# Nanobody variants against a DUF3783 protein

A tryptophan on a helix is the landmark of this site on the DUF3783 domain-containing protein from Peptoniphilaceae. The starting nanobody lays its CDR3 along that helix, while CDR1 reaches across to a neighboring strand. All structures and outcomes here are computed, and none has been measured.

Target sequence: MTEKRGRGVTVSTLIYYGIENEERQTKLLETADKLQVEKREVLPEELGEFLGYLAGLEGYDKTGNQEEAVAEELLVFVDFSSELLQKFLLDLREKGEIFPHKAAMTETTKDWTFGHLVRHIQNENAVVTAWAEMLPIIKNSLEKQKVSPTAERAEAIEWSKNLREKGEDLTEEDVREAIRRLKDVD

Starting nanobody: EVQLVESGGGLVQPGGSLRLSCAASGFFSDDRYSIGWVRRAPGKGEELVARIKPSDGSTSYADSVKGRFTISADISKNTAYLQMNSLRVEDTAVYYCAKGFPVSGYYIDDYLYWGQGTLVTVSS

Computed backbone of the complex, before any changes:
């Protein structure tokens, strides 16, 4: 495909990367074909390219930049209506396929390299997973603090609650540290 | 740099309407992802007023706003909206957009990433 996407382009495109299971990929591509969605595979050597280039946006040229390969699946949706995206995901589920990592191209992410996007989503998933593990631990610590308060437990609880203030700088290791602190004073 | 950016706040008379927007970069379209609107009124705690799971469109509302507020999402823009109708003085608050992965679906603690907030003032 050599045509660049101009301003006001309405062609829905599925950009996909890292699907090693052939059956999963076949079902994904069949779903795209049935819904008349264009398909763009991202190869490992393309991880250094901007999402805007991969989506064919006007003003984005191939850079040739390389980034370290990432063993992760990612689907990126370009110019999908909400109705089309919901139908696409439902049709995949009817085929037995769920892809945990998905993003829409936005004005922000079009200027990210694909590798940056993959690593960002991978890191976000890791943070969220750890956070979900921490929440019941905090709840147990709060109950124990009601019955038998200690200064050490209070400090660990406060440290853990304040993690949210890091916002996008929050790491999986921060959350794992909170879990360790809470368990150490249990 | 994933950000949550709210817009649409302002001053409005009782009975009026406002529409808030929340733009987020990147999203997960699975069972763990929700967008919520949380408000903080002067002298009160935080209240989760509405949430939506963009993957299936399911919503829930606090009793205080049912029938008056409507949350919706545009998945293709990774944006959620809160339509606020029949506004009351009691709706005056800073409204925050939050992104999270609710374990039970209804607790503020499930919302990890928050925007900076937009002020809504309902006054004559």
């Amino acid at each position: 495909m050599t045509e660049k996407r101009g301003r006001g382009v309405t062609v829905s495109t599925l950009i996909y990367y890292g699907i090693e299971n052939e059956e999963r990929q076949t079902k994904l591509l069949e779903t795209a074909d049935k819904l008349q969605v264009e398909k763009r595979e991202v190869l490992p050597e393309e991880l250094g390219e901007f999402l805007g280039y991969l989506a064919g946006l006007e003003g984005y040229d191939k850079t040739g930049n390389q980034e370290e390969a990432v063993a992760e699946e990612l689907l990126v949706f370009v110019d999908f209506s909400s109705e089309l995206l919901q139908k696409f995901l439902l049709d995949l589920r009817e085929k037995g396929e769920i892809f945990p990592h998905k993003a829409a191209m936005t004005e922000t992410t079009k200027d990210w390299t694909f590798g940056h996007l993959v690593r960002h989503i991978q890191n976000e998933n890791a943070v969220v997973t750890a956070w979900a593990e921490m929440l019941p631990i905090i709840k147990n610590s709060l109950e124990k603090q009601k019955v038998s308060p200690t200064a050490e437990r209070a400090e660990a609880i406060e440290w853990s609650k304040n993690l949210r203030e890091k916002g996008e700088d929050l790491t999986e290791e921060d959350v794992r540290e909170a879990i360790r602190r809470l368990k150490d004073v249990d | 740099e994933v950000q949550l950016v709210e817009s649409g706040g302002g001053l409005v008379q009782p009975g009026g309407s406002l529409r808030l927007s929340c733009a987020a970069s990147g999203f997960f379209s699975d069972d763990r992802y929700s967008i919520g609107w949380v408000r903080r009124a002067p002298g009160k705690g935080e209240e989760l007023v509405a949430r939506i799971k963009p993957s299936d469109g399911s919503t829930s509302y606090a009793d205080s706003v049912k029938g008056r507020f409507t949350i919706s999402a545009d998945i293709s823009k990774n944006t959620a909206y809160l339509q606020m109708n029949s506004l009351r003085v009691e709706d005056t608050a800073v409204y925050y957009c939050a992104k999270g992965f609710p374990v039970s679906g209804y607790y503020i603690d499930d919302y990890l990433y928050w925007g900076q907030g937009t002020l809504v003032t309902v006054s004559s």

Numbering runs sequentially along each chain and follows no antibody scheme. The tryptophan is target Trp131, and the same helical face carries Glu124, Asn125 and Val128. At the start, binder Lys99 forms a salt bridge with the glutamate, Arg32 hydrogen-bonds to the asparagine, and Phe101 rests on the valine. Each design makes one change to the parent sequence, meaning the best so far, and is compared with it.

## The tryptophan and the two loops

L112A shortens a CDR3 leucine that lies against target Trp131 and Leu170. The design ranks better and becomes the parent sequence. Ala112 keeps the tryptophan contact and gives up Leu170. Elsewhere, binder Glu1 meets target His120, binder Tyr113 meets target Val127, and binder Phe27 gains a backbone hydrogen bond to target Glu124. Removing the branched side chain may let the nanobody settle more closely along the helix.

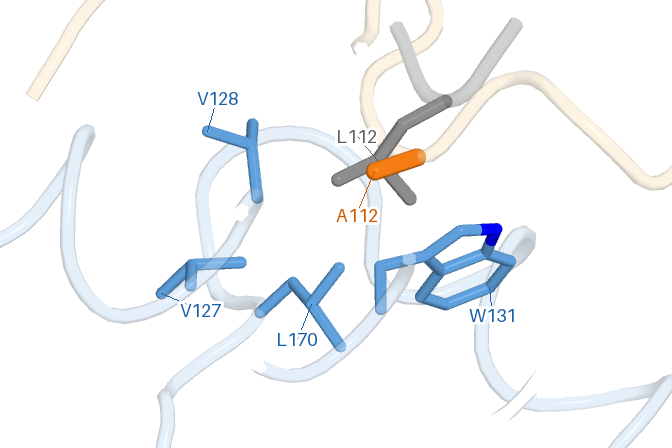
L112A, with the old side chain in gray, the new one in orange, and target Val127, Val128, Trp131 and Leu170 in blue. In every panel, a dashed line is a polar contact in that particular model; the text goes by what most predictions agree on, which may be fewer bonds.

G26Q adds a side chain to a CDR1 glycine that only grazes target Lys102, Ala103, His120, Ile121 and Glu124. The change is predicted to be harmless but no help, so the parent sequence stays. Gln26 sits against target Ala103 and Ile121, and binder Asp31 pairs with target Arg93. These gains may be offset by losing binder Phe27's backbone hydrogen bond and the packing of binder Ser76 against target Phe80.

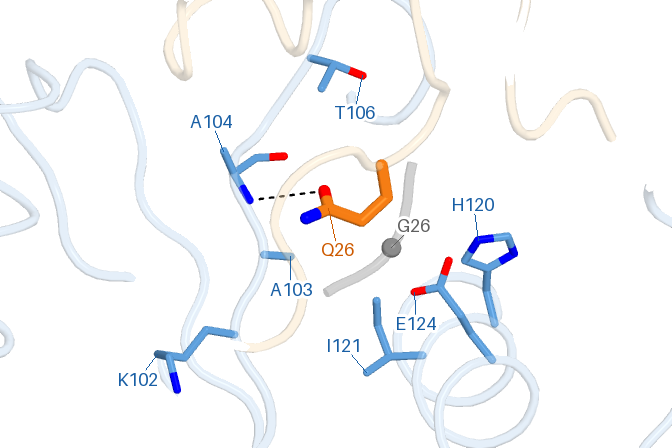
G26Q among target Lys102, Ala103, His120, Ile121 and Glu124.

Y107E puts an acid in place of a CDR3 tyrosine that has no lasting contact with the target. The calculation favors it, and it is carried forward. Glu107 finds no stable partner either. Binder Tyr33 now reaches target Val128, while binder Phe27 loses its backbone hydrogen bond and binder Ser76 lets go of target Phe80. The contacts do not explain the gain, which may be indirect.

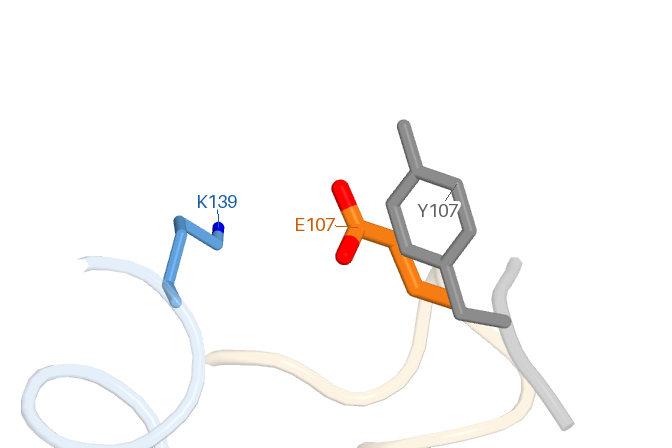
Y107E with target Lys139.

Y33R replaces the CDR1 tyrosine now lying across target Glu124 and Val128. This design scores far below the parent sequence. Arg33 keeps only the valine contact. New salt bridges, from binder Arg40 to target Glu165 and from binder Asp109 to target Arg164, do not compensate, nor does a restored hydrogen bond from binder Ser76. A flat ring probably covers this part of the helix better than a flexible, charged chain.

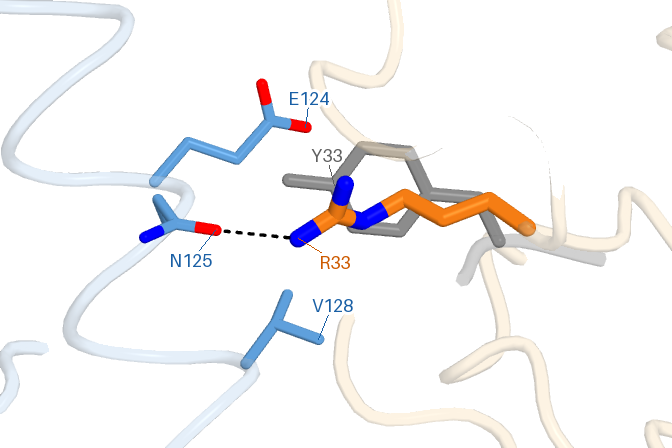
Y33R beside target Glu124, Asn125 and Val128.

## The far end of CDR3

Y111F removes the hydroxyl from a CDR3 tyrosine that just brushes target Trp131. The design ranks about level with the parent sequence and is not kept. Phe111 touches the tryptophan just as lightly, and binder Asn78 gains a hydrogen bond to the backbone of target Ala104. The hydroxyl appears dispensable.

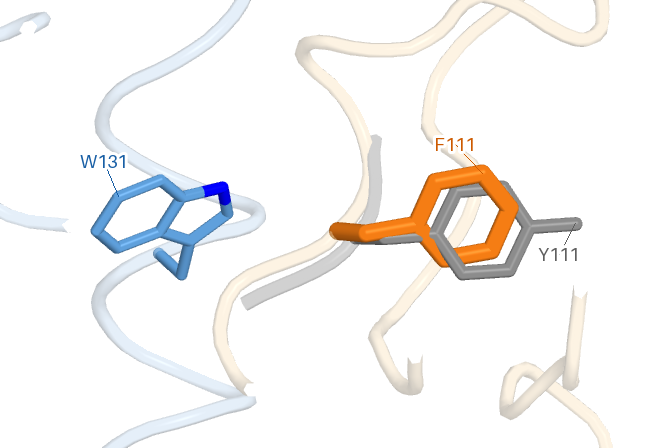
Y111F with target Trp131.

Y111I exchanges the same tyrosine, at the edge of target Trp131, for a beta-branched aliphatic residue. It is predicted to impair binding severely. The glancing contact persists, and binder Ser104 even gains a hydrogen bond to target Lys139, so the contacts offer no explanation. Since phenylalanine is tolerated, an aromatic ring here may support the shape of CDR3 itself.

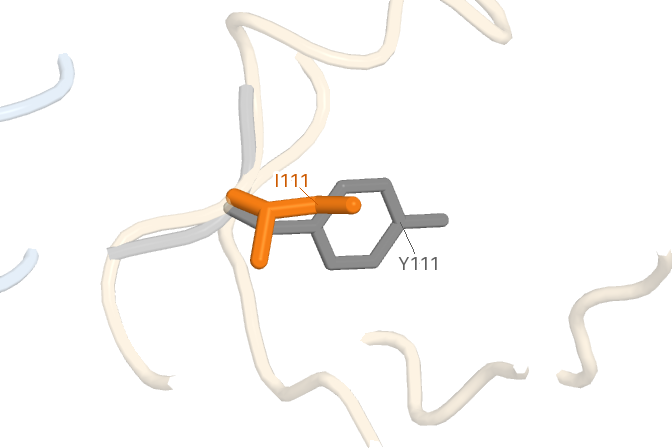
Y111I, with no target residue close enough to be drawn.

A112F places a ring where the binder's alanine meets target Trp131. The calculation strongly disfavors it. The nanobody can no longer be placed reliably on the target, so there are no new contacts to interpret. Taken with the leucine result, this suggests that rigid or branched bulk fits poorly beside the tryptophan.

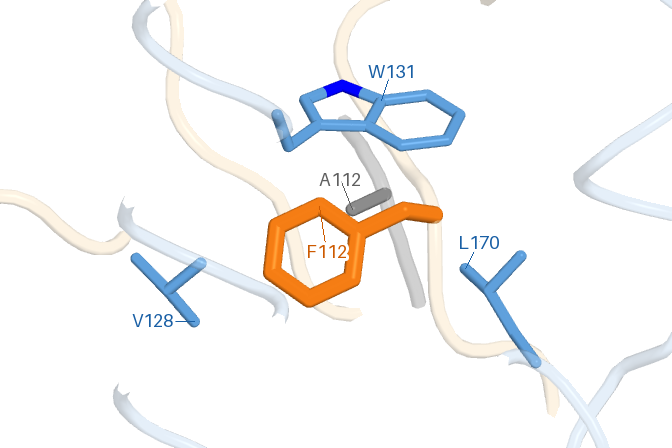
A112F with target Val128, Trp131 and Leu170.

## CDR1 between strand and helix

S29W enlarges a CDR1 serine in faint contact with target Leu89 and Lys102. The design ranks worse. Trp29 does lie against both residues, and binder Ile75 gains a backbone hydrogen bond to target Ser82, so the contacts alone do not account for the drop. Making room for an indole may push the loop away from its preferred shape.

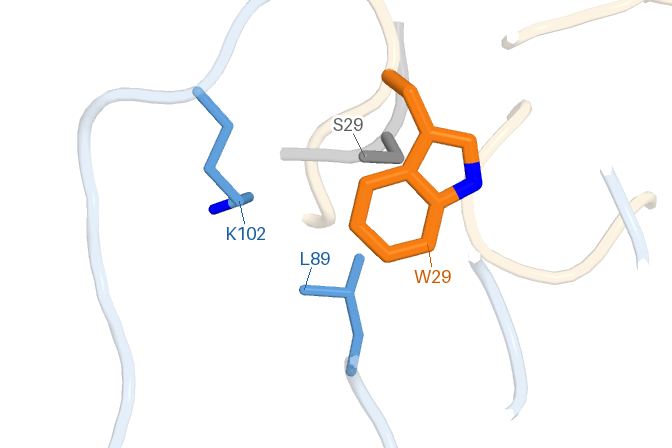
S29W beside target Leu89 and Lys102.

F27W expands a CDR1 ring nestled among target Phe77, Leu85, Lys102, Ala103 and Ala104. The predicted effect is neutral, and phenylalanine stays. Trp27 retains target Lys102 but otherwise leans toward Ile121 and Glu124 on the helix. It seems to trade one patch for another of similar worth.

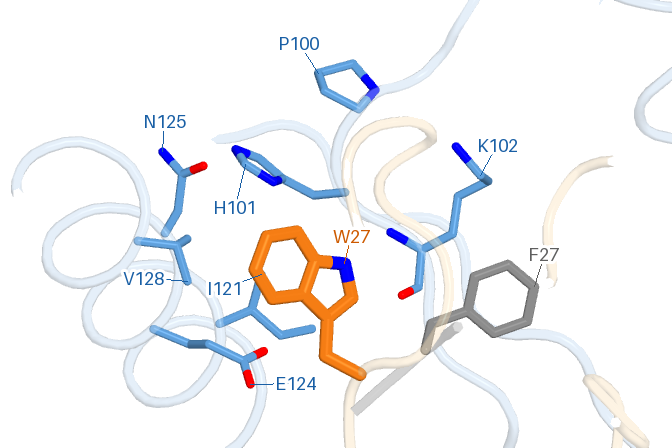
F27W with target Lys102, Ile121, Glu124 and their neighbors.

R32L swaps the CDR1 arginine that hydrogen-bonds to target Asn125 for a shorter, nonpolar residue. The change is predicted to be harmful. Leu32 only skims target Asn125 and Val128, and binder Tyr33 loses its hold on that valine. A leucine side chain cannot donate a hydrogen bond, which likely accounts for part of the cost.

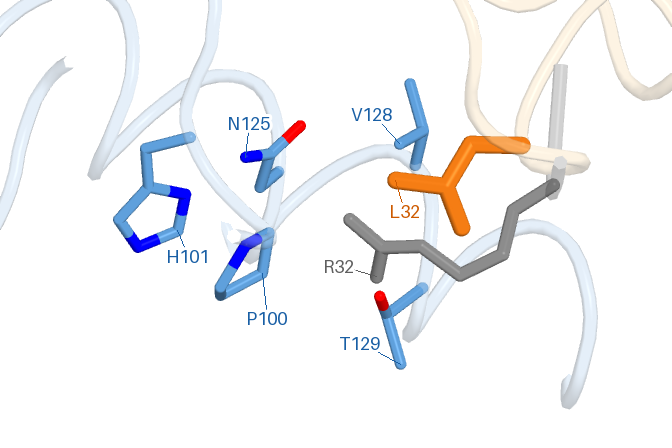
R32L near target Pro100, His101, Asn125, Val128 and Thr129.

## CDR3 along the helix

D110S removes the charge from a CDR3 aspartate resting on target Leu135. The design scores above the parent sequence and takes its place. Ser110 makes only light contact with target Trp131 and Leu135, and the gains lie farther off. Binder Glu1 settles against target His116, binder Ser29 reaches target Ile121, and binder Asp31 forms a salt bridge with target Lys102. A carboxylate is costly to strip of water, so a small neutral residue probably suits this hydrophobic stretch better.

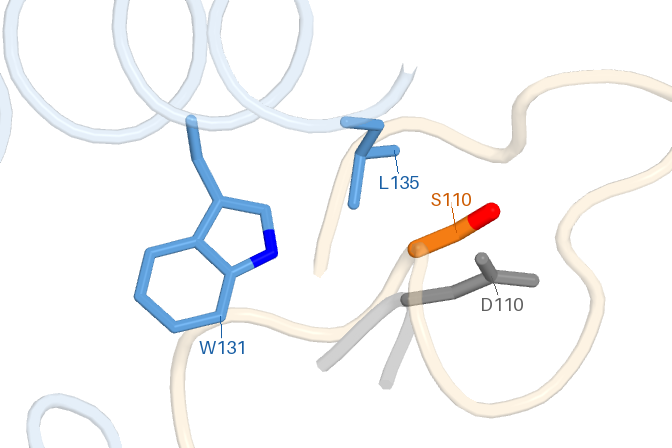
D110S beside target Trp131 and Leu135.

F101I makes an aliphatic residue of the CDR3 phenylalanine that covers target Val128. The ranking hardly moves, and the parent sequence is retained. Ile101 covers the same valine, suggesting that a hydrophobic surface suffices here, with or without a ring.

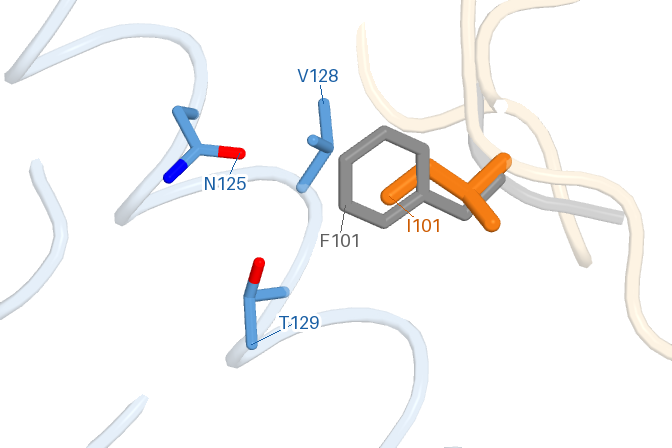
F101I with target Asn125, Val128 and Thr129.

G100Y builds a large side chain onto the adjacent CDR3 glycine, which scarcely reaches target Val128. This design ranks far worse. Tyr100 makes no persistent contact with the target. Glycine may allow a backbone conformation or a close fit that tyrosine cannot, though one substitution does not distinguish the two.

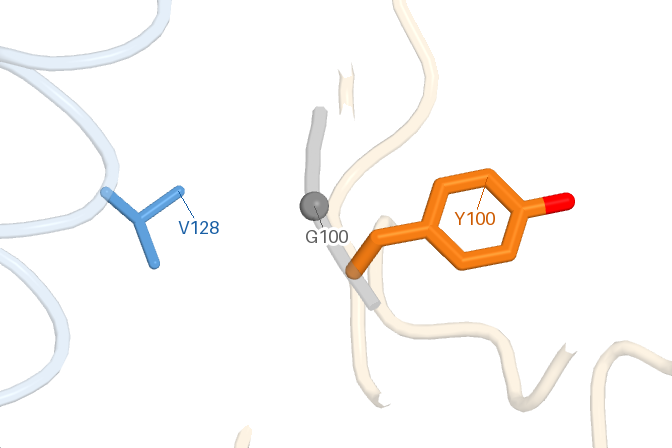
G100Y with target Val128.

F101Y adds a hydroxyl to the binder's ring over target Val128. It scores about the same as the parent sequence and is not adopted. Tyr101 holds the valine and hydrogen-bonds to target Asn125, while binder Glu1 loses its hydrogen bond and packing with target His116. The valine contact, shared by every residue tried here, seems to be what counts.

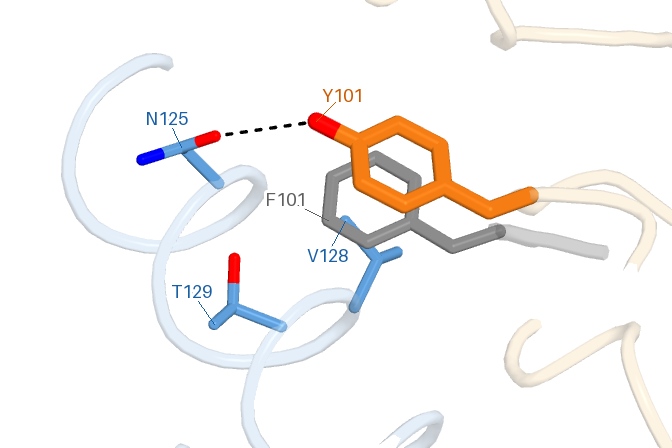
F101Y beside target Asn125, Val128 and Thr129.

S110E puts a longer, acidic side chain where the binder's serine brushes target Trp131 and Leu135. It is disfavored by the calculation. Glu110 presses against the leucine, and binder Tyr106 loses its own contact there. The packing of binder Glu1 against target His116 and of binder Ser29 against target Ile121 also disappears. Both acids rank below serine, consistent with a penalty for charge or bulk next to the leucine.

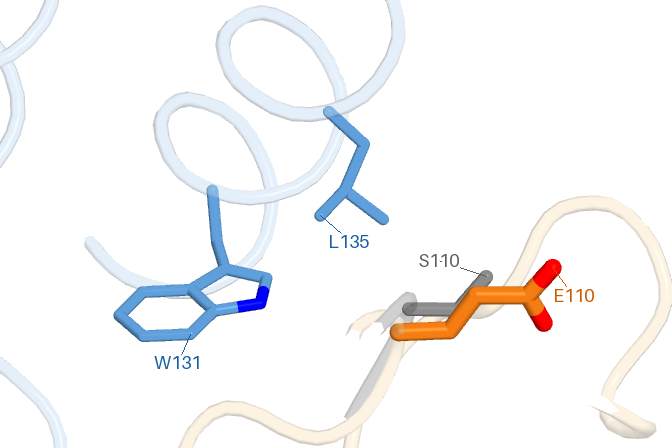
S110E with target Trp131 and Leu135.

V103M lengthens a CDR3 valine that touches target Ala132 and Leu135. Predicted binding is essentially unchanged, so valine remains. Met103 keeps the alanine contact but not the leucine, and the position seems to allow some variety in hydrophobic shape.

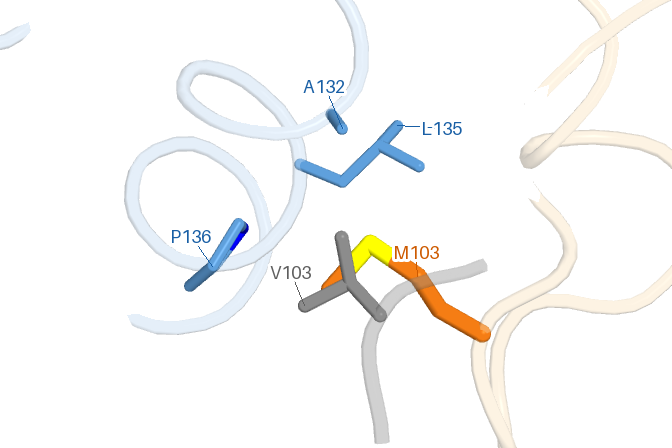
V103M near target Ala132, Leu135 and Pro136.

## The strand edge and the tryptophan

S29F replaces a CDR1 serine that, in the current parent sequence, shares a backbone-to-backbone hydrogen bond with target Lys102, touches Ile121 and hydrogen-bonds to Glu124. The change is predicted to be very harmful. Phe29 holds none of these contacts, and a new one between binder Gln3 and target His120 does not make up for them. Both aromatic replacements fare poorly, so a small polar residue probably fits best between strand and helix.

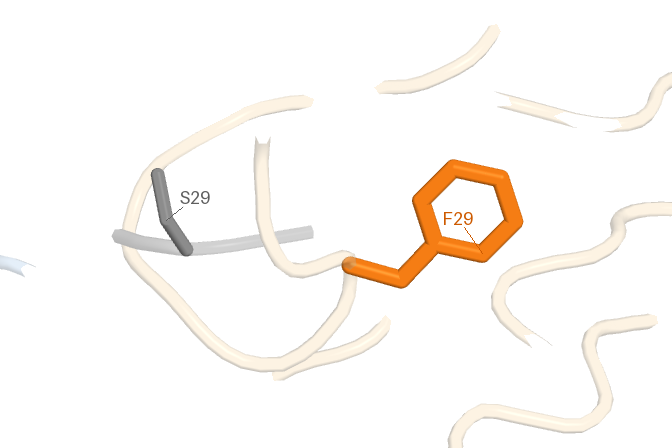
S29F, with the old binder laid onto the new pose and no target residue close enough to be drawn.

A112M extends the binder's alanine beside target Trp131 into a long, unbranched chain. The calculation has no clear preference, and alanine stays. Met112 touches both Val128 and Trp131 of the target, and binder Pro54 and Ile75 gain backbone hydrogen bonds to target Gln86 and Ser82, respectively. In exchange, binder Tyr113 leaves target Val127 and Val128, and binder Glu1 loses its hydrogen bond to target His120. Size alone therefore seems not to govern this position, since methionine may bend into a space that suits leucine and phenylalanine less well.

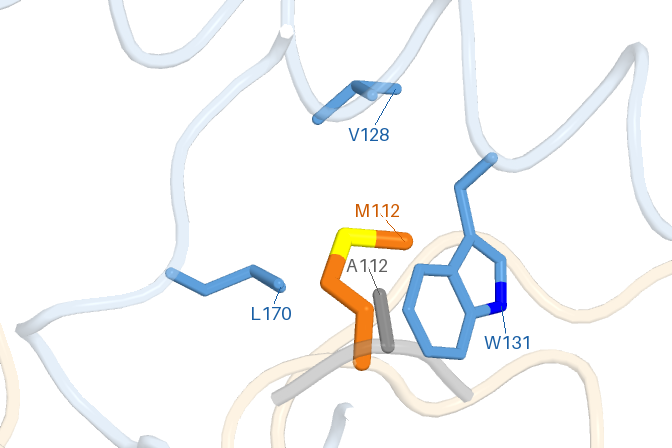
A112M with target Val128, Trp131 and Leu170.

## The whole interface

The best design carries L112A, Y107E and D110S. It ranks far better than the starting nanobody, and its interface is predicted with moderate confidence.

Final sequence: EVQLVESGGGLVQPGGSLRLSCAASGFFSDDRYSIGWVRRAPGKGEELVARIKPSDGSTSYADSVKGRFTISADISKNTAYLQMNSLRVEDTAVYYCAKGFPVSGYEIDSYAYWGQGTLVTVSS

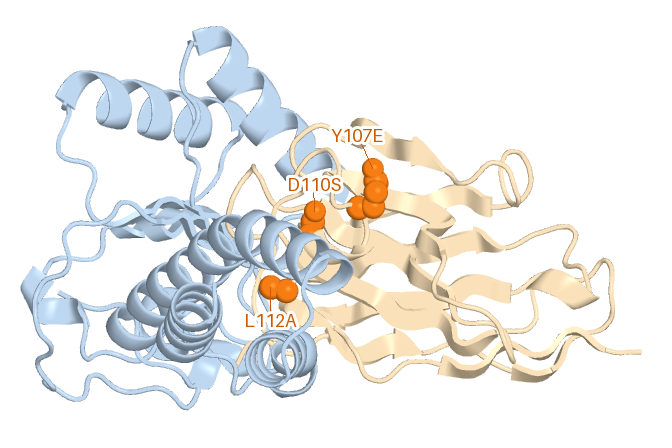
The final complex, with the target in pale blue, the binder in pale orange, and the side chains changed by L112A, Y107E and D110S as orange spheres.

The predictions favor a binder that meets the polar part of the site with hydrogen bonds and complementary charges. Target Glu124 is the hub, engaged by binder Ser29, Tyr33 and Lys99, while target Lys102 pairs with binder Asp31. In CDR1, the preference is for a small polar residue at 29, tyrosine over arginine at 33, and arginine over leucine at 32, with either phenylalanine or tryptophan at 27. The framework contributes too, with Glu1 at target His116 and His120, Ile75 at target Leu85, and Glu46 and Trp114 at target Arg164, although no change tests these positions.

Farther along the helix, the predictions favor hydrophobic cover from CDR3. Binder position 101 can present phenylalanine, isoleucine or tyrosine to target Val128, and position 103 can present valine or methionine to target Ala132, with binder Tyr106 and Tyr113 extending the patch at either end. Around target Trp131 and Leu135, the binder ranks best with a small neutral residue at 110, an aromatic ring at 111, and alanine or flexible methionine at 112. Glutamate is preferred to tyrosine at binder position 107, for no reason evident in the contacts.

The changes to avoid in the binder, by these predictions, are large rings at 29, 100 and 112, an acid at 110, and loss of the ring at 33 or 111. Extra contacts alone are a poor guide, because every change carried forward makes a side chain smaller, and the modelled gains in contact appear elsewhere in the interface.